The binder, a nanobody, covers a patch of an HTH domain-containing protein from Bacteroidota, made of helical surface, a short strand and neighbouring loops. Arginines, lysines and glutamates lie there alongside exposed leucine and methionine side chains.

Target sequence: MTTDIFDRIRRIDLLIRMKGTGTAAELAERLGISRAQVYEYINLMKGLGAPIKYCKYRQSYFYNEEGKFYTCFIHKDAAVLEIPQLHD

Starting nanobody: QVKLEESGGGSVQAGGSLRLSCAASGHTYGEKSMGWFRQVPGKEREGVARILVSDGMTWYADSVRDRFTISQDNAKNTVYLQMNSLKLEDTAIYYCTLVYYKDPLRGSTKEVWGQGTQVTVSS

Folding the sequences together gives this model.
Amino acid sequence: MTTDIFDRIRRIDLLIRMKGTGTAAELAERLGISRAQVYEYINLMKGLGAPIKYCKYRQSYFYNEEGKFYTCFIHKDAAVLEIPQLHD
Amino acid sequence: QVKLEESGGGSVQAGGSLRLSCAASGHTYGEKSMGWFRQVPGKEREGVARILVSDGMTWYADSVRDRFTISQDNAKNTVYLQMNSLKLEDTAIYYCTLVYYKDPLRGSTKEVWGQGTQVTVSS
């Protein structure tokens, strides 16, 4: 029932990666949100560094470079991912 | 090795129907999407329909909406394109495509294309 912003970003990320979003209007319908909200999510994701573009021939957003969003808590002992360095 | 086996093409009169099939073989992890593009010689290829395998979310090109239906049989790793009310303009080579994870941890994917299936609609 409750949909949070992180679950929505994960869903959009998957659809973009799988090249199956449709147009912004279609994506809005599938997610149950407004078209304006879709643009807000896309812009937010771009602002976070995601290289999102739109392809007319596919009628889908896609990533221009490979990558993935993660929305998770990283435990200090996790060996799989490095913690971002603050001194950069 | 991930491969696609396509079938179901051929010739039909305008107003008729055809059903394309595309079976994926090989091991894939996690999410994938499958669908079709088509290409008329001398034109850009264009997306026709696509399905996200995990939840069945579909997309259709406007030119085929309400005439074509994409569906899946997950037990067989197969998707189908039911093409009804076919028109002369639907004549093309239809390519099944699959997008799947190459490296899910890095979000790396691969897109595999089938060999293509001729669909010919005549008057």

Numbering is sequential along each chain, not an antibody scheme. Every structure and binding effect here is computed, and none has been measured. Swaps are always in the binder, and the template is the best design so far.

## Step 1: R50S/M57Y/T58S

R50S/M57Y/T58S is expected to hurt badly. The variant cannot be placed reliably on the target. In the template's CDR2, M57 rests against target R11, L15 and R30, and the T58 backbone hydrogen-bonds to R30. A rigid tyrosine may fit poorly where methionine can flex, but any of the swaps could be responsible.

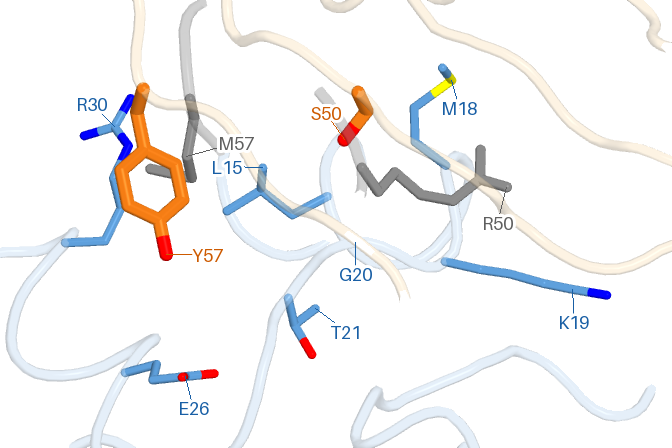
M57Y and R50S near target L15, M18 and R30, with old side chains gray, new ones orange and target residues blue. Dashes in these pictures mark polar contacts in a single prediction; the text goes by what most predictions agree on, which may be fewer bonds.

## Step 2: E31D/S108E

E31D/S108E leaves predicted binding about the same, so the template stays. The shorter D31 in CDR1 keeps target L14 but loses M18. In CDR3, E108 lies against target E66 without serine's hydrogen bond. New backbone bonds from binder G107 to target R17 and binder T109 to target E66 may compensate.

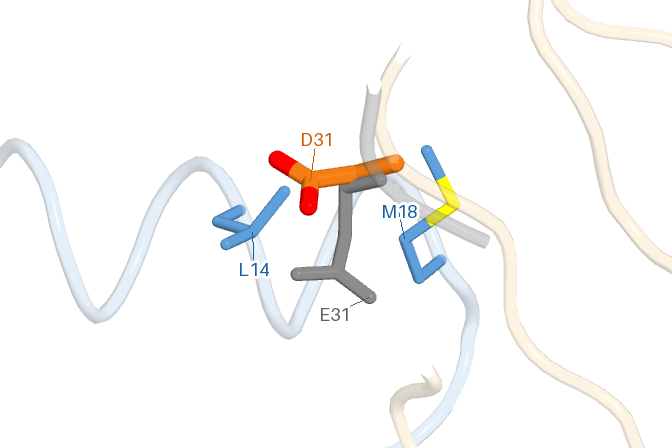
E31D beside target L14 and M18.

## Step 3: R50K/L52Y/S108D

For R50K/L52Y/S108D, the predicted effect is strongly negative. No dependable pose emerges, so explanations are tentative. Tyrosine may crowd the spot where CDR2's L52 meets target M18, and aspartate puts a negative charge where S108 bonded to target E66.

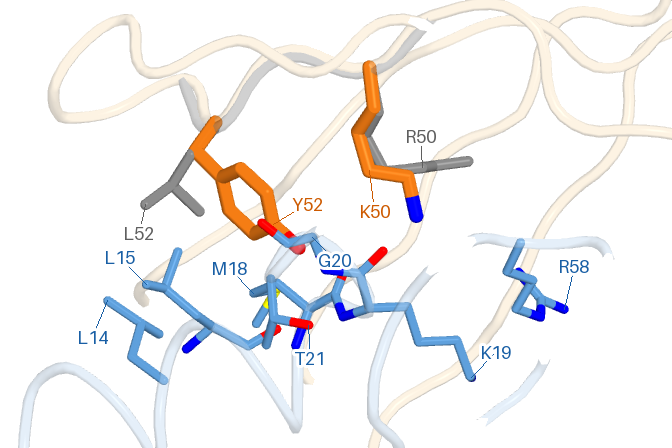
L52Y and R50K overlaid on the template's pose, near target L15, M18 and R58.

## Step 4: L52D/D55N

L52D/D55N is predicted to weaken binding sharply. Again the placement is uncertain. The pair puts a charge where leucine touched the hydrophobic target M18 and removes the charge behind D55's salt bridge to target R11. Either could be costly.

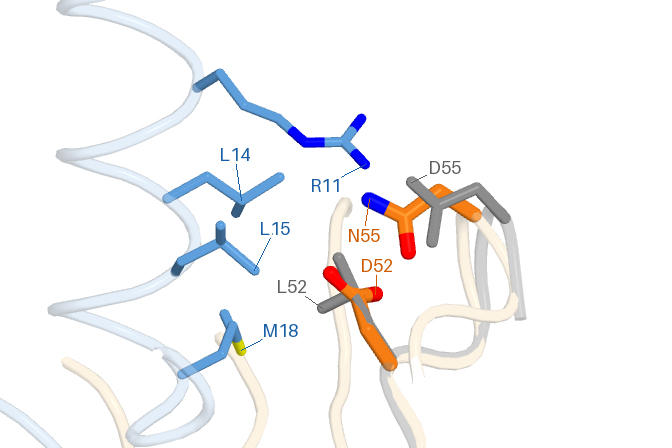
L52D and D55N overlaid on the template's pose, near target R11 and M18.

## Step 5: S33V/Y101D/S108N

S33V/Y101D/S108N is expected to make little difference and is not kept. V33 trades a hydrogen bond to the target M18 backbone for nonpolar contact. D101 replaces tyrosine's hydrogen bond to target R17, and its packing against R17 and M18, with an R17 salt bridge. N108 only grazes target E66. Binder R50 gains bonds to the target backbone while binder W59 loses one to target E26, so gains and losses may cancel.

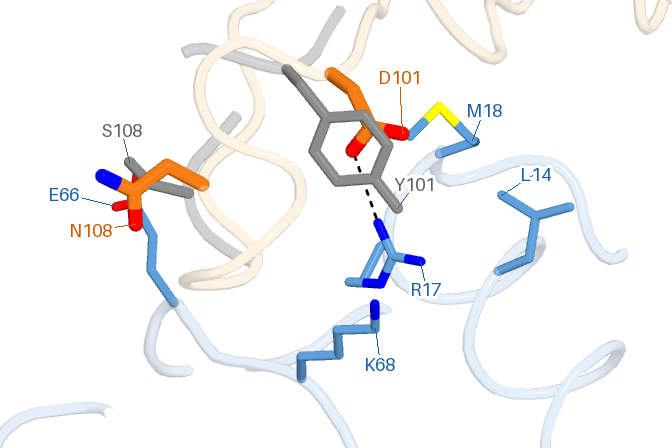
Y101D and S108N near target R17, M18 and E66.

## Step 6: D55E/V99Y

D55E/V99Y is expected to hurt considerably. The complex has no trustworthy model. Glutamate keeps the charge facing target R11, so the likelier problem is a bulky ring replacing CDR3's V99 against target M18, though the swaps are not separated.

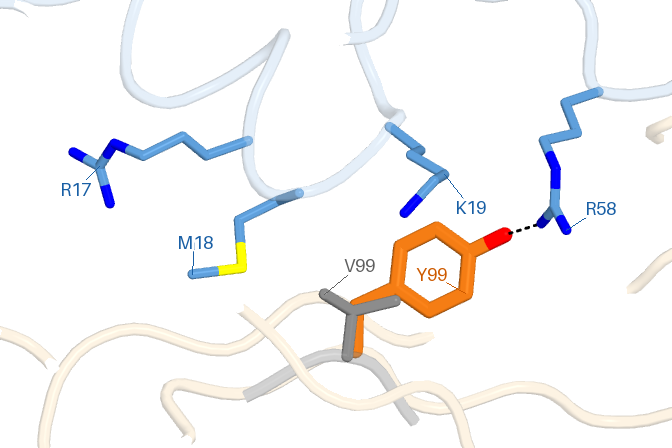
V99Y near target R17, M18, K19 and R58.

## Step 7: V53T/P104Y

V53T/P104Y is predicted to strengthen binding and becomes the template. CDR2 position 53 has no lasting target contact with either residue. In CDR3, P104 offered only a backbone bond to target K68, whereas Y104 both hydrogen-bonds to it and lies against it. An aromatic ring suits lysine's long aliphatic stem, which may explain the gain, although T53 could contribute indirectly.

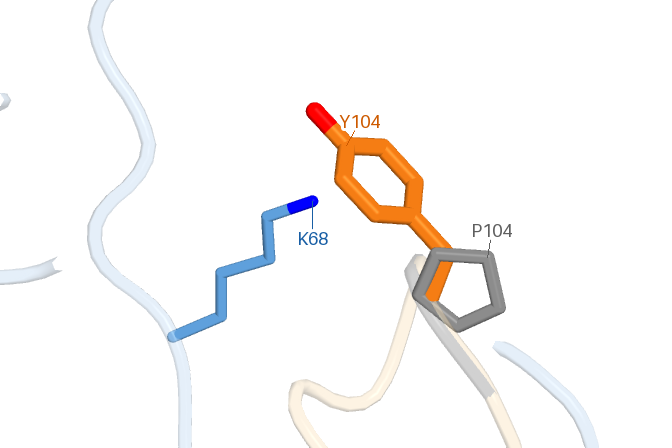
P104Y beside target K68.

## Step 8: V99I/L105Y

The predicted effect of V99I/L105Y is positive, and both swaps carry forward. I99 keeps valine's contact with target M18 and also reaches K19, suggesting room for one extra carbon. Y105 makes the same backbone bond to target Y70 as leucine, so the contacts show no clear role for its ring.

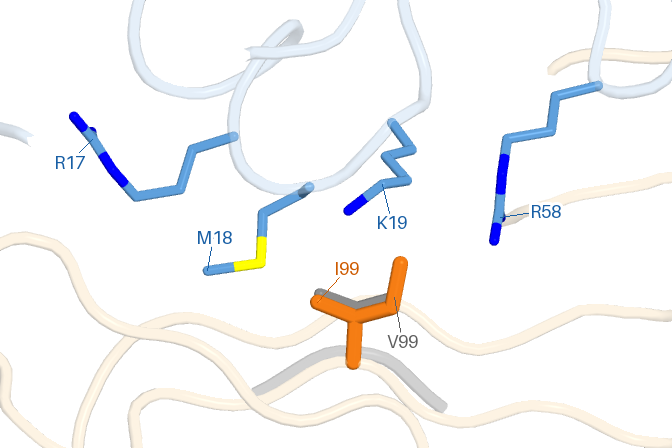
V99I beside target M18 and K19.

## Step 9: S33N/D55E/K110E

S33N/D55E/K110E is expected to help, giving a new template. Serine bonded to the backbone of target M18, and asparagine's amide reaches that of K19 too. E55 retains the salt bridge to target R11, while CDR3 position 110 stays out of regular contact. Binder R50 now sits against target G20 and bonds to the backbone of target R58 and Q59, though binder L52 loses packing. The added backbone bonds plausibly drive the gain.

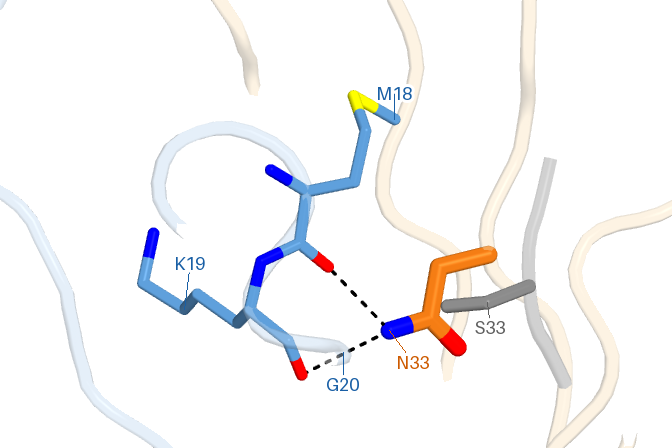
S33N beside target M18, K19 and G20.

## Step 10: E55T/R106I

E55T/R106I is predicted to weaken binding greatly. Short, neutral T55 loses the salt bridge to target R11. In CDR3, R106 only brushed target G67, K68 and L86, and isoleucine still brushes the first two. The lost bridge is the most visible explanation, but removing the arginine may matter too.

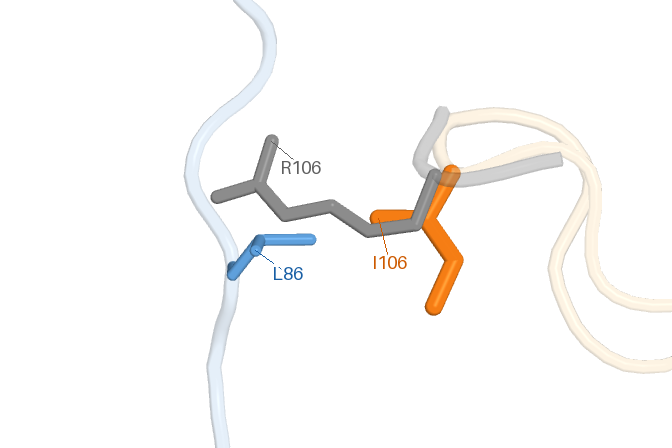
R106I near target L86.

## Step 11: Y101S/G107A

With Y101S/G107A, the predicted effect is heavily negative. No convincing bound arrangement is found. Serine is probably too small to replace Y101 against target R17 and M18. G107 skims target R17 and the E66 to K68 loop, where even a methyl group might crowd the fit or restrict CDR3.

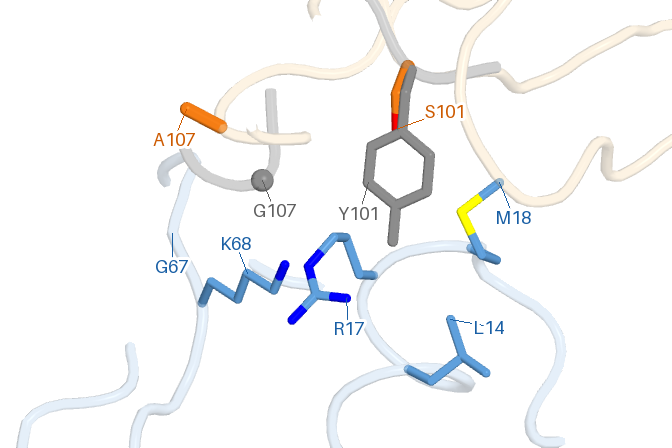
Y101S and G107A overlaid on the template's pose, near target R17, M18 and K68.

## Step 12: Y104F/G107Q

Y104F/G107Q is expected to hurt. Y104 holds target K68 through a backbone bond in this template, and F104 loses that contact. Q107 leaves glycine's neighbours to graze target Y70 and P84, while binder Y105 loses its bond to Y70. Since backbone bonds disappear, a shifted CDR3 seems likelier than a simple effect of the missing hydroxyl.

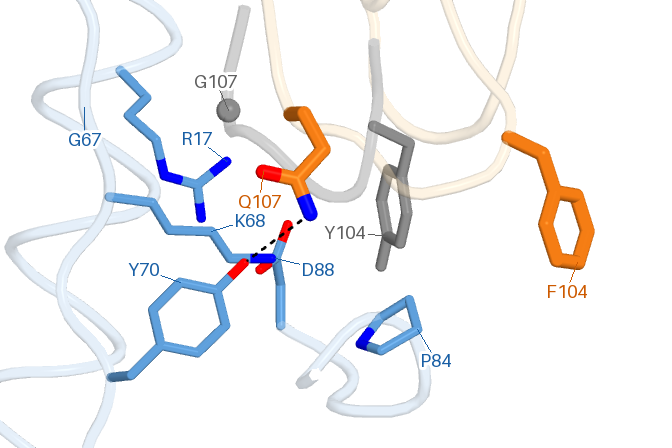
G107Q and Y104F near target K68, Y70 and P84.

## Step 13: K32I/L52I/Y100M

K32I/L52I/Y100M is predicted to weaken binding. K32 in CDR1 and Y100 in CDR3 lightly touched target M18, and their replacements make no consistent contact. Position 52 remains marginal, and binder T109 comes away from target R17. These small changes explain little, though the original residues may support loop shape.

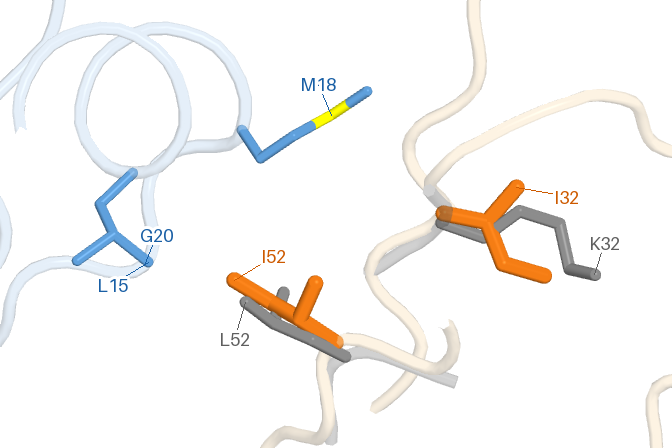
L52I and K32I near target L15, M18 and G20.

## Step 14: R50W/Y101D

The predicted effect of R50W/Y101D is negative. W50 still meets target G20 but loses arginine's bonds to the backbone of target R58 and Q59. D101 again trades tyrosine's contacts for a salt bridge to target R17. Because Y101D was tolerated in step 5, albeit in different company, suspicion falls mainly on losing R50's hydrogen-bond donors.

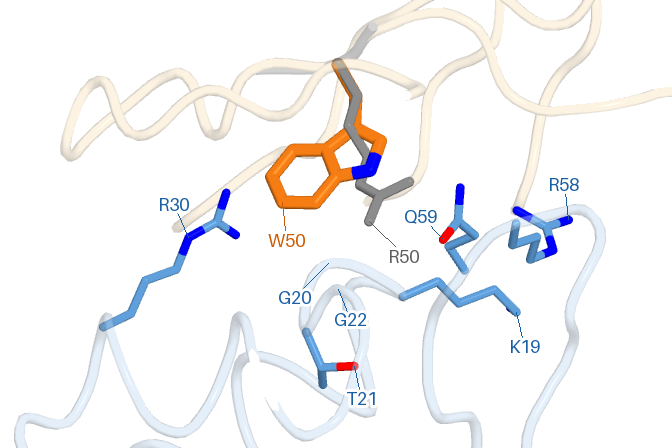
R50W near target G20, R58 and Q59.

## Step 15: E55D/Y105R

E55D/Y105R is expected to hurt. R105 keeps the backbone bond to target Y70 and adds contact with target D88, but D55 loses the bridge to target R11. Aspartate made that bridge in the starting design, so this template may need glutamate's extra reach.

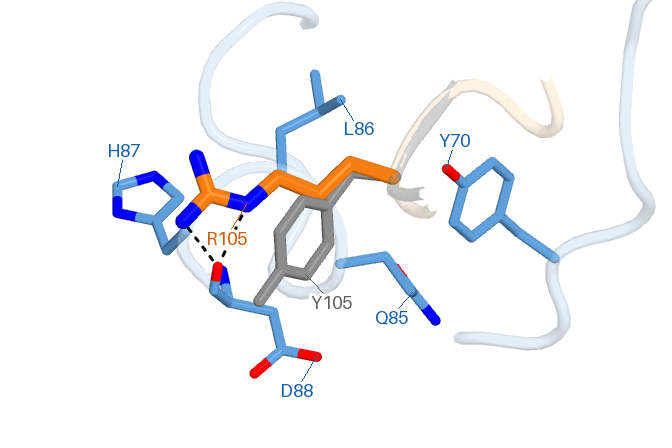
Y105R near target Y70 and D88.

## Step 16: R106Y/T109V

R106Y/T109V is predicted to weaken binding substantially. Y106 replaces arginine's glancing contacts with a backbone bond to target R17, and V109 lies against R17 as threonine did. The losses appear in CDR2, where E55, M57 and R50 lose contacts with target R11, L15 and G20, respectively. The CDR3 swaps may shift the whole binder.

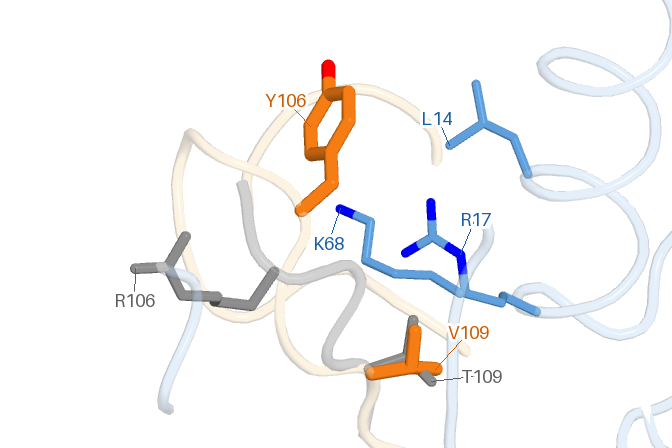
R106Y and T109V near target L14, R17 and K68, with the template binder overlaid on the new pose.

## Step 17: I99K/R106P

I99K/R106P is expected to hurt severely. The variant has no reliable pose. Lysine brings a positive charge to where isoleucine nestled against target M18 and K19, and proline constrains the CDR3 backbone. Either could disrupt the fit.

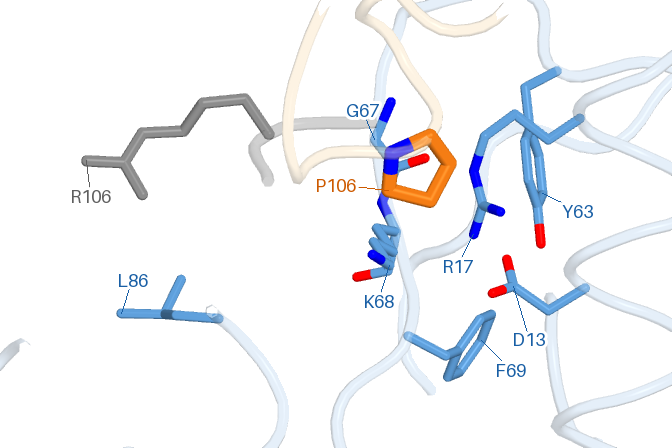
R106P overlaid on the template's pose, near target R17, K68 and L86.

## The resulting design

The best design is the template from step 9, carrying S33N/V53T/D55E/V99I/P104Y/L105Y/K110E. It is predicted to bind far better than the start, with moderate confidence in the modelled interface.

Final sequence: QVKLEESGGGSVQAGGSLRLSCAASGHTYGEKNMGWFRQVPGKEREGVARILTSEGMTWYADSVRDRFTISQDNAKNTVYLQMNSLKLEDTAIYYCTLIYYKDYYRGSTEEVWGQGTQVTVSS

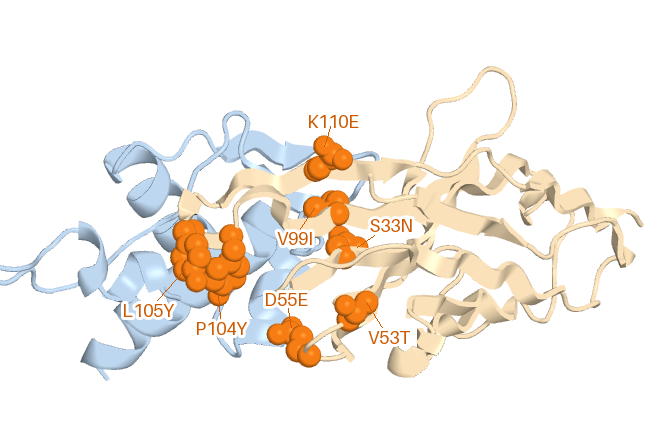
The whole final complex, with the target pale blue, the binder pale orange and side chains that differ from the start as orange spheres.

## What this target wants

Swaps always came in groups, so single-position preferences are inferences. Around target R17, M18 and K19, the predictions favor a compact hydrophobic residue at binder 99, a small amide at 33 to bond with exposed backbone, and tyrosine at 101, though aspartate was once tolerated there. In CDR2, they favor arginine at 50 for the target R58 and Q59 backbone, an acid at 55 long enough to reach target R11, and methionine at 57 against target L15 and R30.

The favored CDR3 has tyrosines at 104 and 105, whose backbones bond to target K68 and Y70. Binder F37, E44, G47 and E111, never varied, hold target Y57 and R58, while binder W59 and R65 engage target E26.

The predictions argue against tyrosine or lysine at binder 99, a neutral residue at 55, and replacing R50, L52, R106 or G107. Every variant altering one of those four fared worse, even though the last three make only light contact in the final model.